# Nanobody designs against the bacterial RQC P-site tRNA stabilizing factor

Target, the bacterial RQC P-site tRNA stabilizing factor: MRLDKYLKVSRLIKRRPVANEACDAGRITVNGKVAKASLNVKVGDVIEITFGDKKVKVEVLSIEETYKKEEAKELYKVL

Starting nanobody, numbered sequentially: QVQLQESGGGLVQAGGSLKLSCTASGLISRINITGWFRQIARKKREFVASINSVSDETNYLDSVKGRFIISRDDAKNTLYLQMNSLKPEDTAVYYCAATDAVIVGGSPEDFDYWGQGTQVTVSS

Here is the predicted structure of the unmutated complex.
């Protein structure tokens, strides 16, 4: 699954264009490397998102697509 | 599971000021970004201002910069919009909005929780 799609499906970033802009700005790393929006995300990947002075770090638990808000939180765990 | 309630709307003469409040309750610890939108009659909801709850970073609609000030009081779980130098064009229903997203683009689609809105009317 593309990183920009994963960010949308997980609801970490609600829209793919916004996720793409964040990737282009270098605000998102996967396994310690700045990631393009086209990166294929795998279970076990560690995604780090920088916003303001803070970072959110998550581990990918699932790449299954879901339509429910509650289930989106099950796609990752916060580290 | 987040409830938002706006207050402070009303009628004011052009050049006047109003301060809007939005009180949040429920699972508010997960909210990362809060803000204000407005809906002018027969138009789409328009982004007005937002604040990042972690960094205090703010963003404003260009037409309100220098006139409107977004702020918050974490002890009261309350978001504010100080509106100064009001113009008839600012007449709208003002909505408080919140999201657990970590980055937003300023569209209504970026926000998960909404208040019911408060009317602001600016007379000439």
């Amino acid at each position: 699954m593309r990183l920009d799609k994963y960010l949308k499906v997980s609801r970490l970033i609600k829209r793919r264009p916004v996720a793409n802009e964040a990737c282009d700005a270098g605000r998102i790393t996967v396994n310690g490397k700045v990631a393009k929006a086209s990166l294929n995300v795998k279970v076990g990947d560690v995604i780090e998102i920088t916003f303001g002075d803070k970072k959110v770090k998550v581990e990918v638990l699932s790449i299954e697509e879901t339509y429910k808000k509650e289930e989106a939180k099950e796609l990752y765990k916060v580290l | 599971q987040v409830q938002l309630q706006e207050s402070g709307g009303g009628l004011v003469q052009a050049g006047g000021s109003l301060k809007l409040s939005c009180t949040a309750s429920g699972l508010i610890s997960r909210i990362n970004i809060t803000g204000w939108f407005r809906q002018i009659a027969r138009k789409k909801r328009e982004f007005v201002a937002s604040i990042n709850s972690v960094s205090d970073e703010t963003n404003y609609l260009d037409s309100v910069k220098g006139r409107f000030i977004i702020s918050r009081d974490d002890a009261k779980n309350t978001l504010y919009l100080q509106m100064n130098s009001l113009k008839p064009e600012d007449t709208a229903v003002y909505y408080c909005a919140a999201t657990d997203a970590v980055i937003v683009g300023g569209s209504p689609e970026d926000f998960d929780y909404w208040g019911q809105g408060t009317q602001v009317t600016v007379s000439s």

All structures and outcomes were computed rather than measured, with each effect obtained by comparing predicted interfaces.

1. V54I, in the binder's CDR2, was predicted to impair binding. Valine had rested against target K54, whereas isoleucine met target V56 instead. The extra methylene may have favored a less useful contact in this setting, and the starting design remained the incumbent.

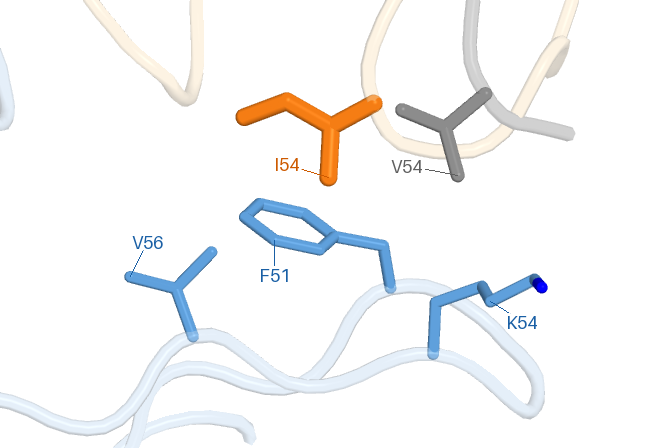
Binder edit V54I, with the old side chain in gray, the new one in orange and target F51, K54 and V56 in blue. Here and below, any dashes link polar atoms that lie close in one sampled model; a bond that most other predictions lack is treated as absent in the text.

2. A101D with D112N, both in CDR3, was computed to be strongly unfavorable. Binder A101 had lain against target K14, and binder D112 had formed salt bridges with target K14 and K69. The variant could not be placed reliably. Neutralizing D112 plausibly weakened its attraction to the lysines, though the new aspartate could also have interfered.

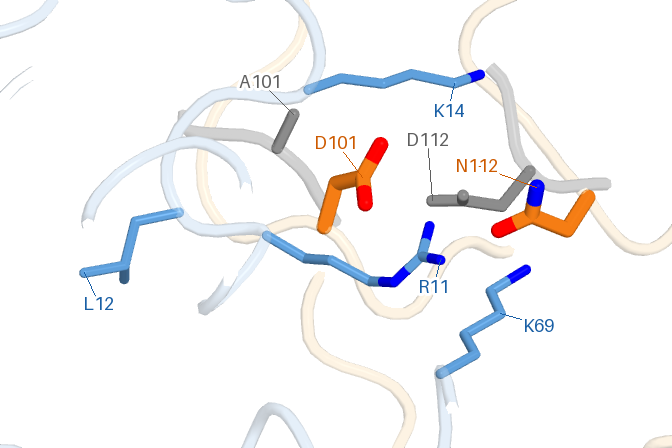
Binder edits A101D and D112N with target R11, L12, K14 and K69.

3. With N52I in CDR2 and T99Q in CDR3, the modelled interface deteriorated sharply. Binder N52 had only grazed target F51, as binder T99 had target K14, and no dependable arrangement emerged after the edits. Such light contacts did not explain so large a loss.

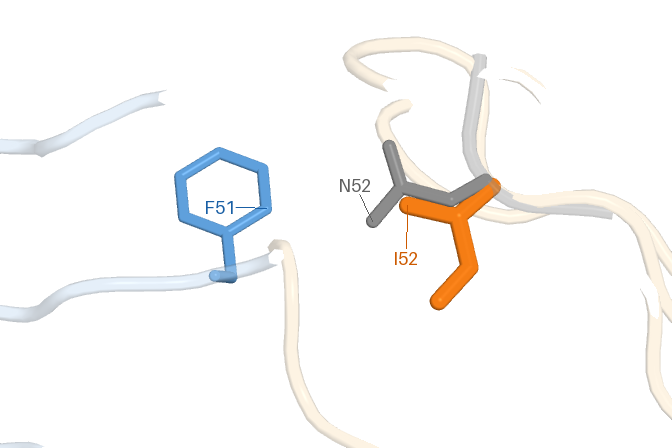
Binder edit N52I near target F51, with the variant laid onto the earlier design's pose.

4. The CDR3 edits S107T and D110A were predicted to be highly damaging. Binder D110 had lain against target R15 and formed a salt bridge with it, while binder S107 had brushed the same arginine. The variant's position was uncertain. Losing the carboxylate was a plausible cause, although its effect was not separated from that of S107T.

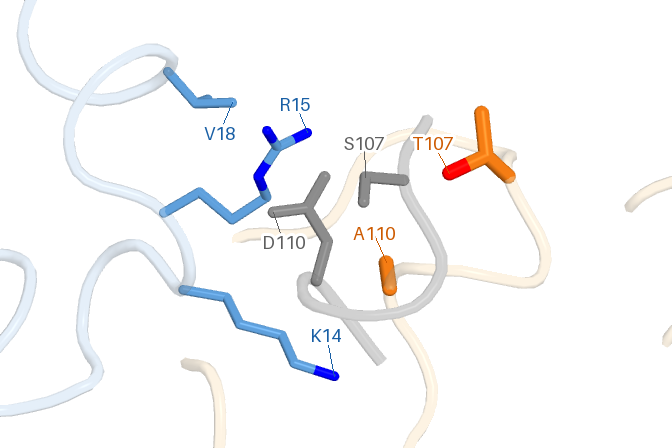
Binder edits S107T and D110A with target K14, R15 and V18.

5. A design combining A101V and D112N was predicted to bind far worse. It enlarged the side chain beside target K14, removed the charge paired with target K14 and K69, and yielded no trustworthy complex. Sharing D112N with design 2 cast suspicion on the lost charge, but both designs also replaced the small alanine.

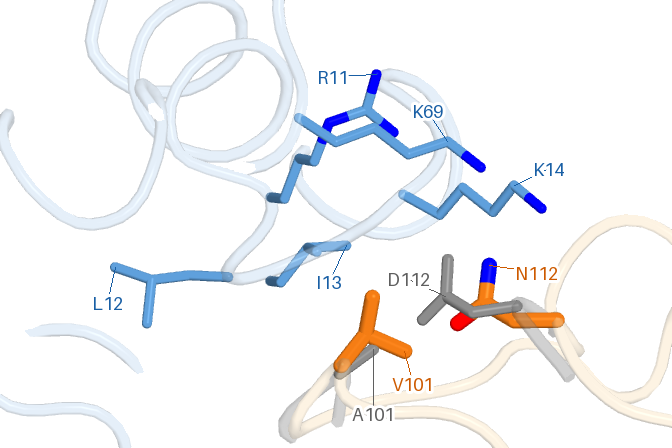
Binder edits A101V and D112N with target R11, L12, I13, K14 and K69.

6. T99A and S107A together were computed to be very unfavorable. Both removed CDR3 hydroxyl groups, from residues in marginal contact with target K14 and R15 respectively, and the binding geometry became unclear. The hydroxyls may have supported the loop's shape, but the contacts alone did not account for the result.

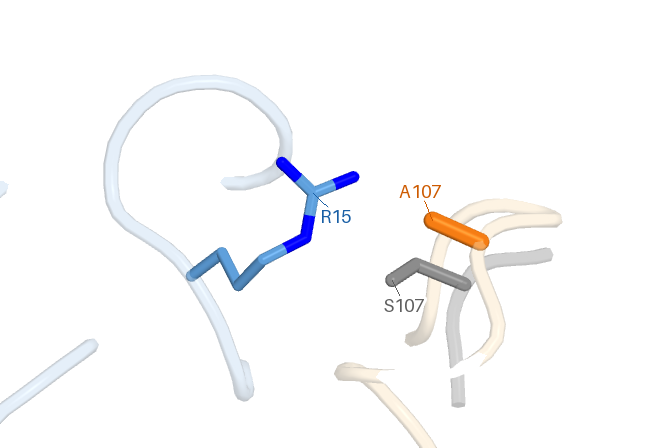
Binder edit S107A beside target R15.

7. With E109M and D110E in CDR3, the modelled interface improved, and this design became the incumbent. Binder E109 had touched target R15, whereas methionine had no consistent partner. Binder E110 stayed against R15 without the salt bridge that aspartate had made. These contacts offered no clear reason for the gain, and neither edit could be credited alone.

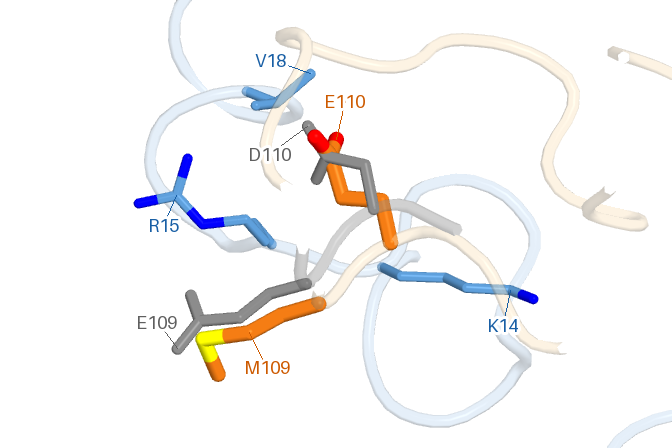
Binder edits E109M and D110E with target K14, R15 and V18.

8. N52P in CDR2 plus I103L in CDR3 was predicted to impair binding. Proline lost the contact that binder N52 made with target F51 in the incumbent. Leucine kept target I13 and I49 but exchanged R27 for F51. Elsewhere, binder E57 gained a hydrogen bond to the backbone of target G52, and binder V102 settled against target L12, apparently without making up for the losses.

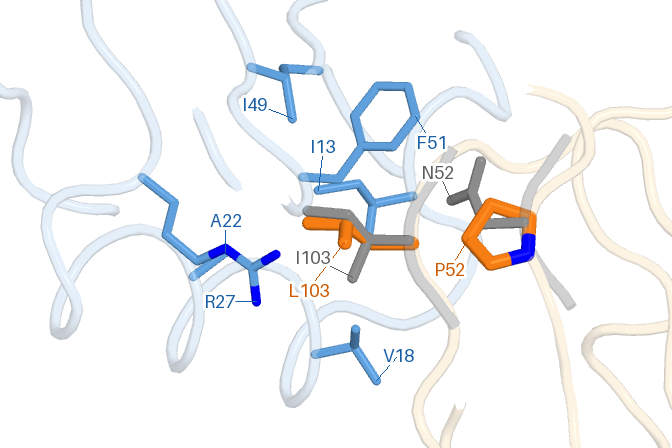
Binder edits N52P and I103L with target I13, R27, I49 and F51.

9. S55I in CDR2 and the reversion E110D were predicted to be severely damaging. Binder S55 had skimmed target F51, D53 and K54, and binder E110 had leaned on target R15. No reliable placement was found for the variant. A bulky hydrophobe may have fitted poorly at 55, or the shorter acid may have suited this incumbent less well.

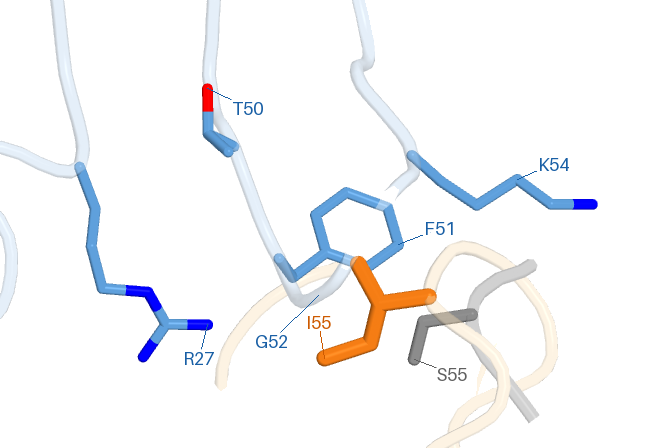
Binder edit S55I near target F51, G52 and K54, with the variant laid onto the earlier design's pose.

10. I103L alone was computed to be unfavorable. Leucine again retained target I13 and I49 and traded R27 for F51, while binder S55 gained contact with target K54 and binder V102 with target L12. Because leucine and isoleucine are isomers, the loss suggested that this site was sensitive to where the side chain branched.

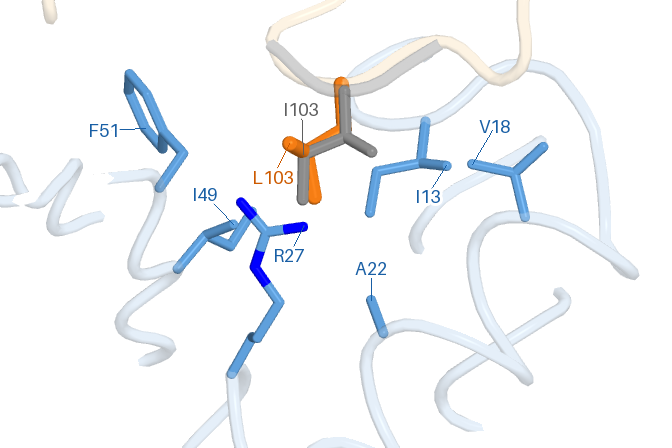
Binder edit I103L among target I13, V18, A22, R27, I49 and F51.

11. The I103F design was predicted to bind much worse. Isoleucine had nestled among target I13, R27 and I49, but with phenylalanine the complex could not be modelled with confidence. The rigid ring was probably too large or too flat for that space.

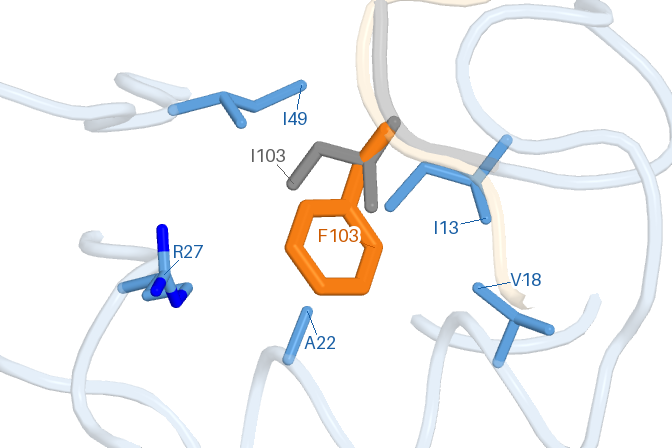
Binder edit I103F among target I13, V18, A22, R27 and I49.

12. R30S in CDR1 with V54I in CDR2 was predicted to be advantageous, and both edits entered the incumbent. Binder residue 30 had no stable target contact before or after. Residue 54 moved from target K54 to the hydrophobic F51 and V56, and binder V102 gained packing against target L12. Since V54I alone had been unfavorable in design 1, either its value depended on the surrounding sequence or R30S supplied the gain, perhaps by reducing repulsion from a basic target.

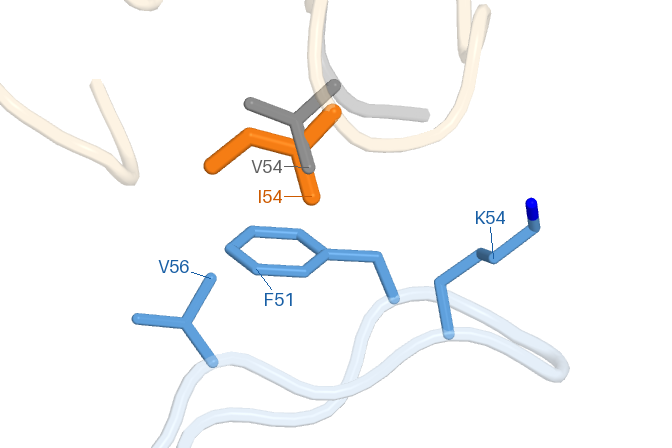
Binder edit V54I with target F51, K54 and V56.

13. E57D in CDR2 and D112F in CDR3 made the modelled interface deteriorate greatly. In the incumbent, salt bridges had joined binder E57 to target R27, and binder D112 to target R11, K14 and K69. The variant had no well-defined placement. Phenylalanine could not pair with that basic cluster, and the shorter acid at 57 may have fallen short of R27.

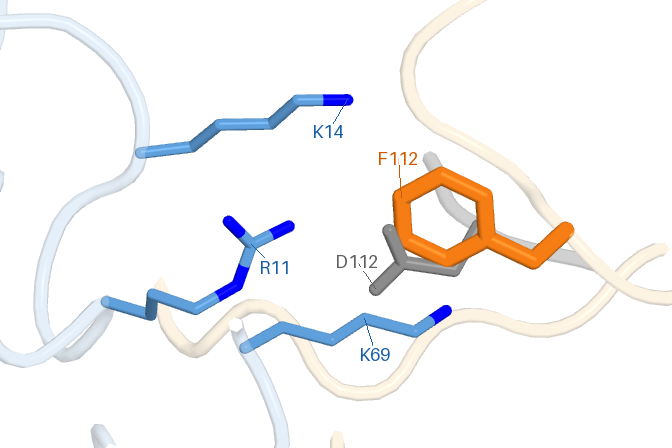
Binder edit D112F with target R11, K14 and K69.

14. I103M together with D112R was predicted to impair binding severely. Binder I103 had contacted target I13, R27, I49 and F51, but the new contacts could not be established. Arginine at 112 probably repelled target R11, K14 and K69, and flexible methionine may have replaced isoleucine poorly.

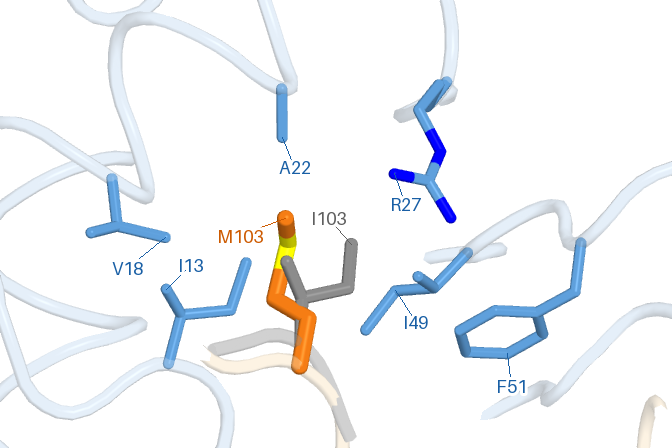
Binder edit I103M near target I13, R27, I49 and F51, with the variant laid onto the earlier design's pose.

15. S55T with I103S was computed to be highly unfavorable. Binder S55 had sat against target F51 and K54, and binder I103 in its largely hydrophobic site. How the variant docked was unresolved. A small, polar serine at 103 probably left that site unfilled, though the threonine could have contributed.

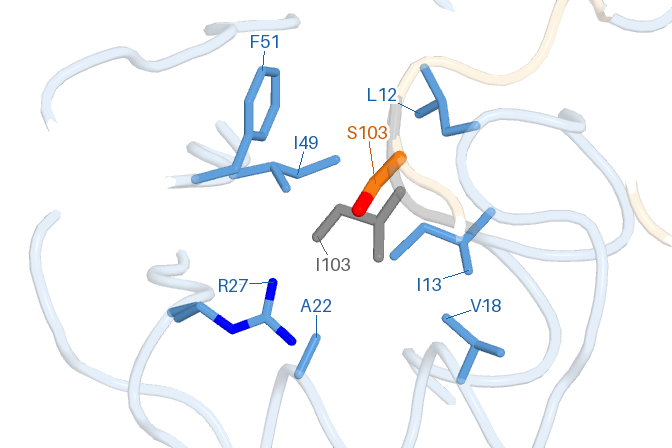
Binder edit I103S with target L12, I13, R27, I49 and F51.

16. S55D was predicted to improve binding and was carried forward. Aspartate kept serine's contact with target F51 but not with K54, and binder V102 lost touch with target I49. The contacts did not explain the gain, which may have reflected longer-range attraction between the added negative charge and the basic target.

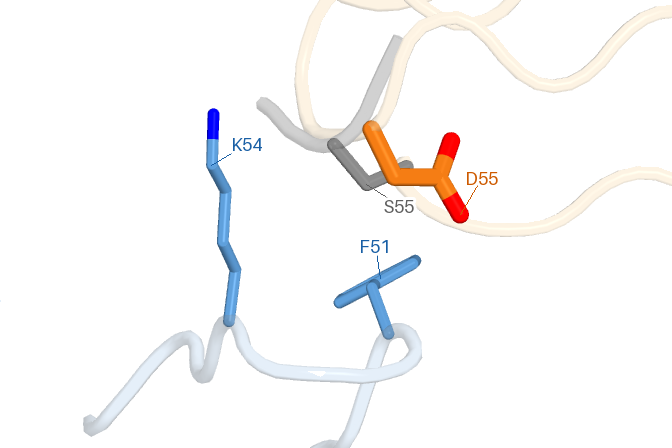
Binder edit S55D beside target F51 and K54.

Design 16 was the best overall. It carried R30S, V54I, S55D, E109M and D110E, and was predicted to bind far better than the start, with a confidently modelled interface.

Final sequence: QVQLQESGGGLVQAGGSLKLSCTASGLISSINITGWFRQIARKKREFVASINSIDDETNYLDSVKGRFIISRDDAKNTLYLQMNSLKPEDTAVYYCAATDAVIVGGSPMEFDYWGQGTQVTVSS

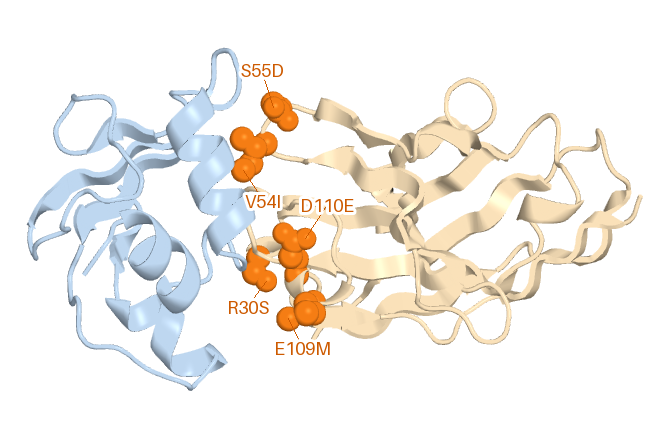
The whole final complex, with the target in pale blue, the binder in pale orange and the side chains that differ from the start as orange spheres.

The predictions favored a CDR3 that met the target's basic residues with acids. Binder D100 formed salt bridges with target K14 and K73, and binder D112 with target R11, K14 and K69. Target K14 also lay against the small binder A101 and hydrogen-bonded to binder T99, while binder S107 and E110 rested on target R15.

They also favored aliphatic side chains on the neighboring hydrophobic surface. Binder V102 made a backbone hydrogen bond with target L12 and contacted L12 and F51, though it, like D100, was never varied. Binder I103 fitted against target I13, R27 and F51, and isoleucine outperformed both leucine and phenylalanine there. In CDR2, binder I54 covered target F51 and V56 but was favorable only in combination, while aspartate was preferred to serine at 55.

The predictions argued most directly against reshaping I103. On the less certain evidence of paired edits, they also disfavored removing the acids at binder positions 110 and 112, enlarging A101, and replacing the small hydroxyl residues T99 and S107.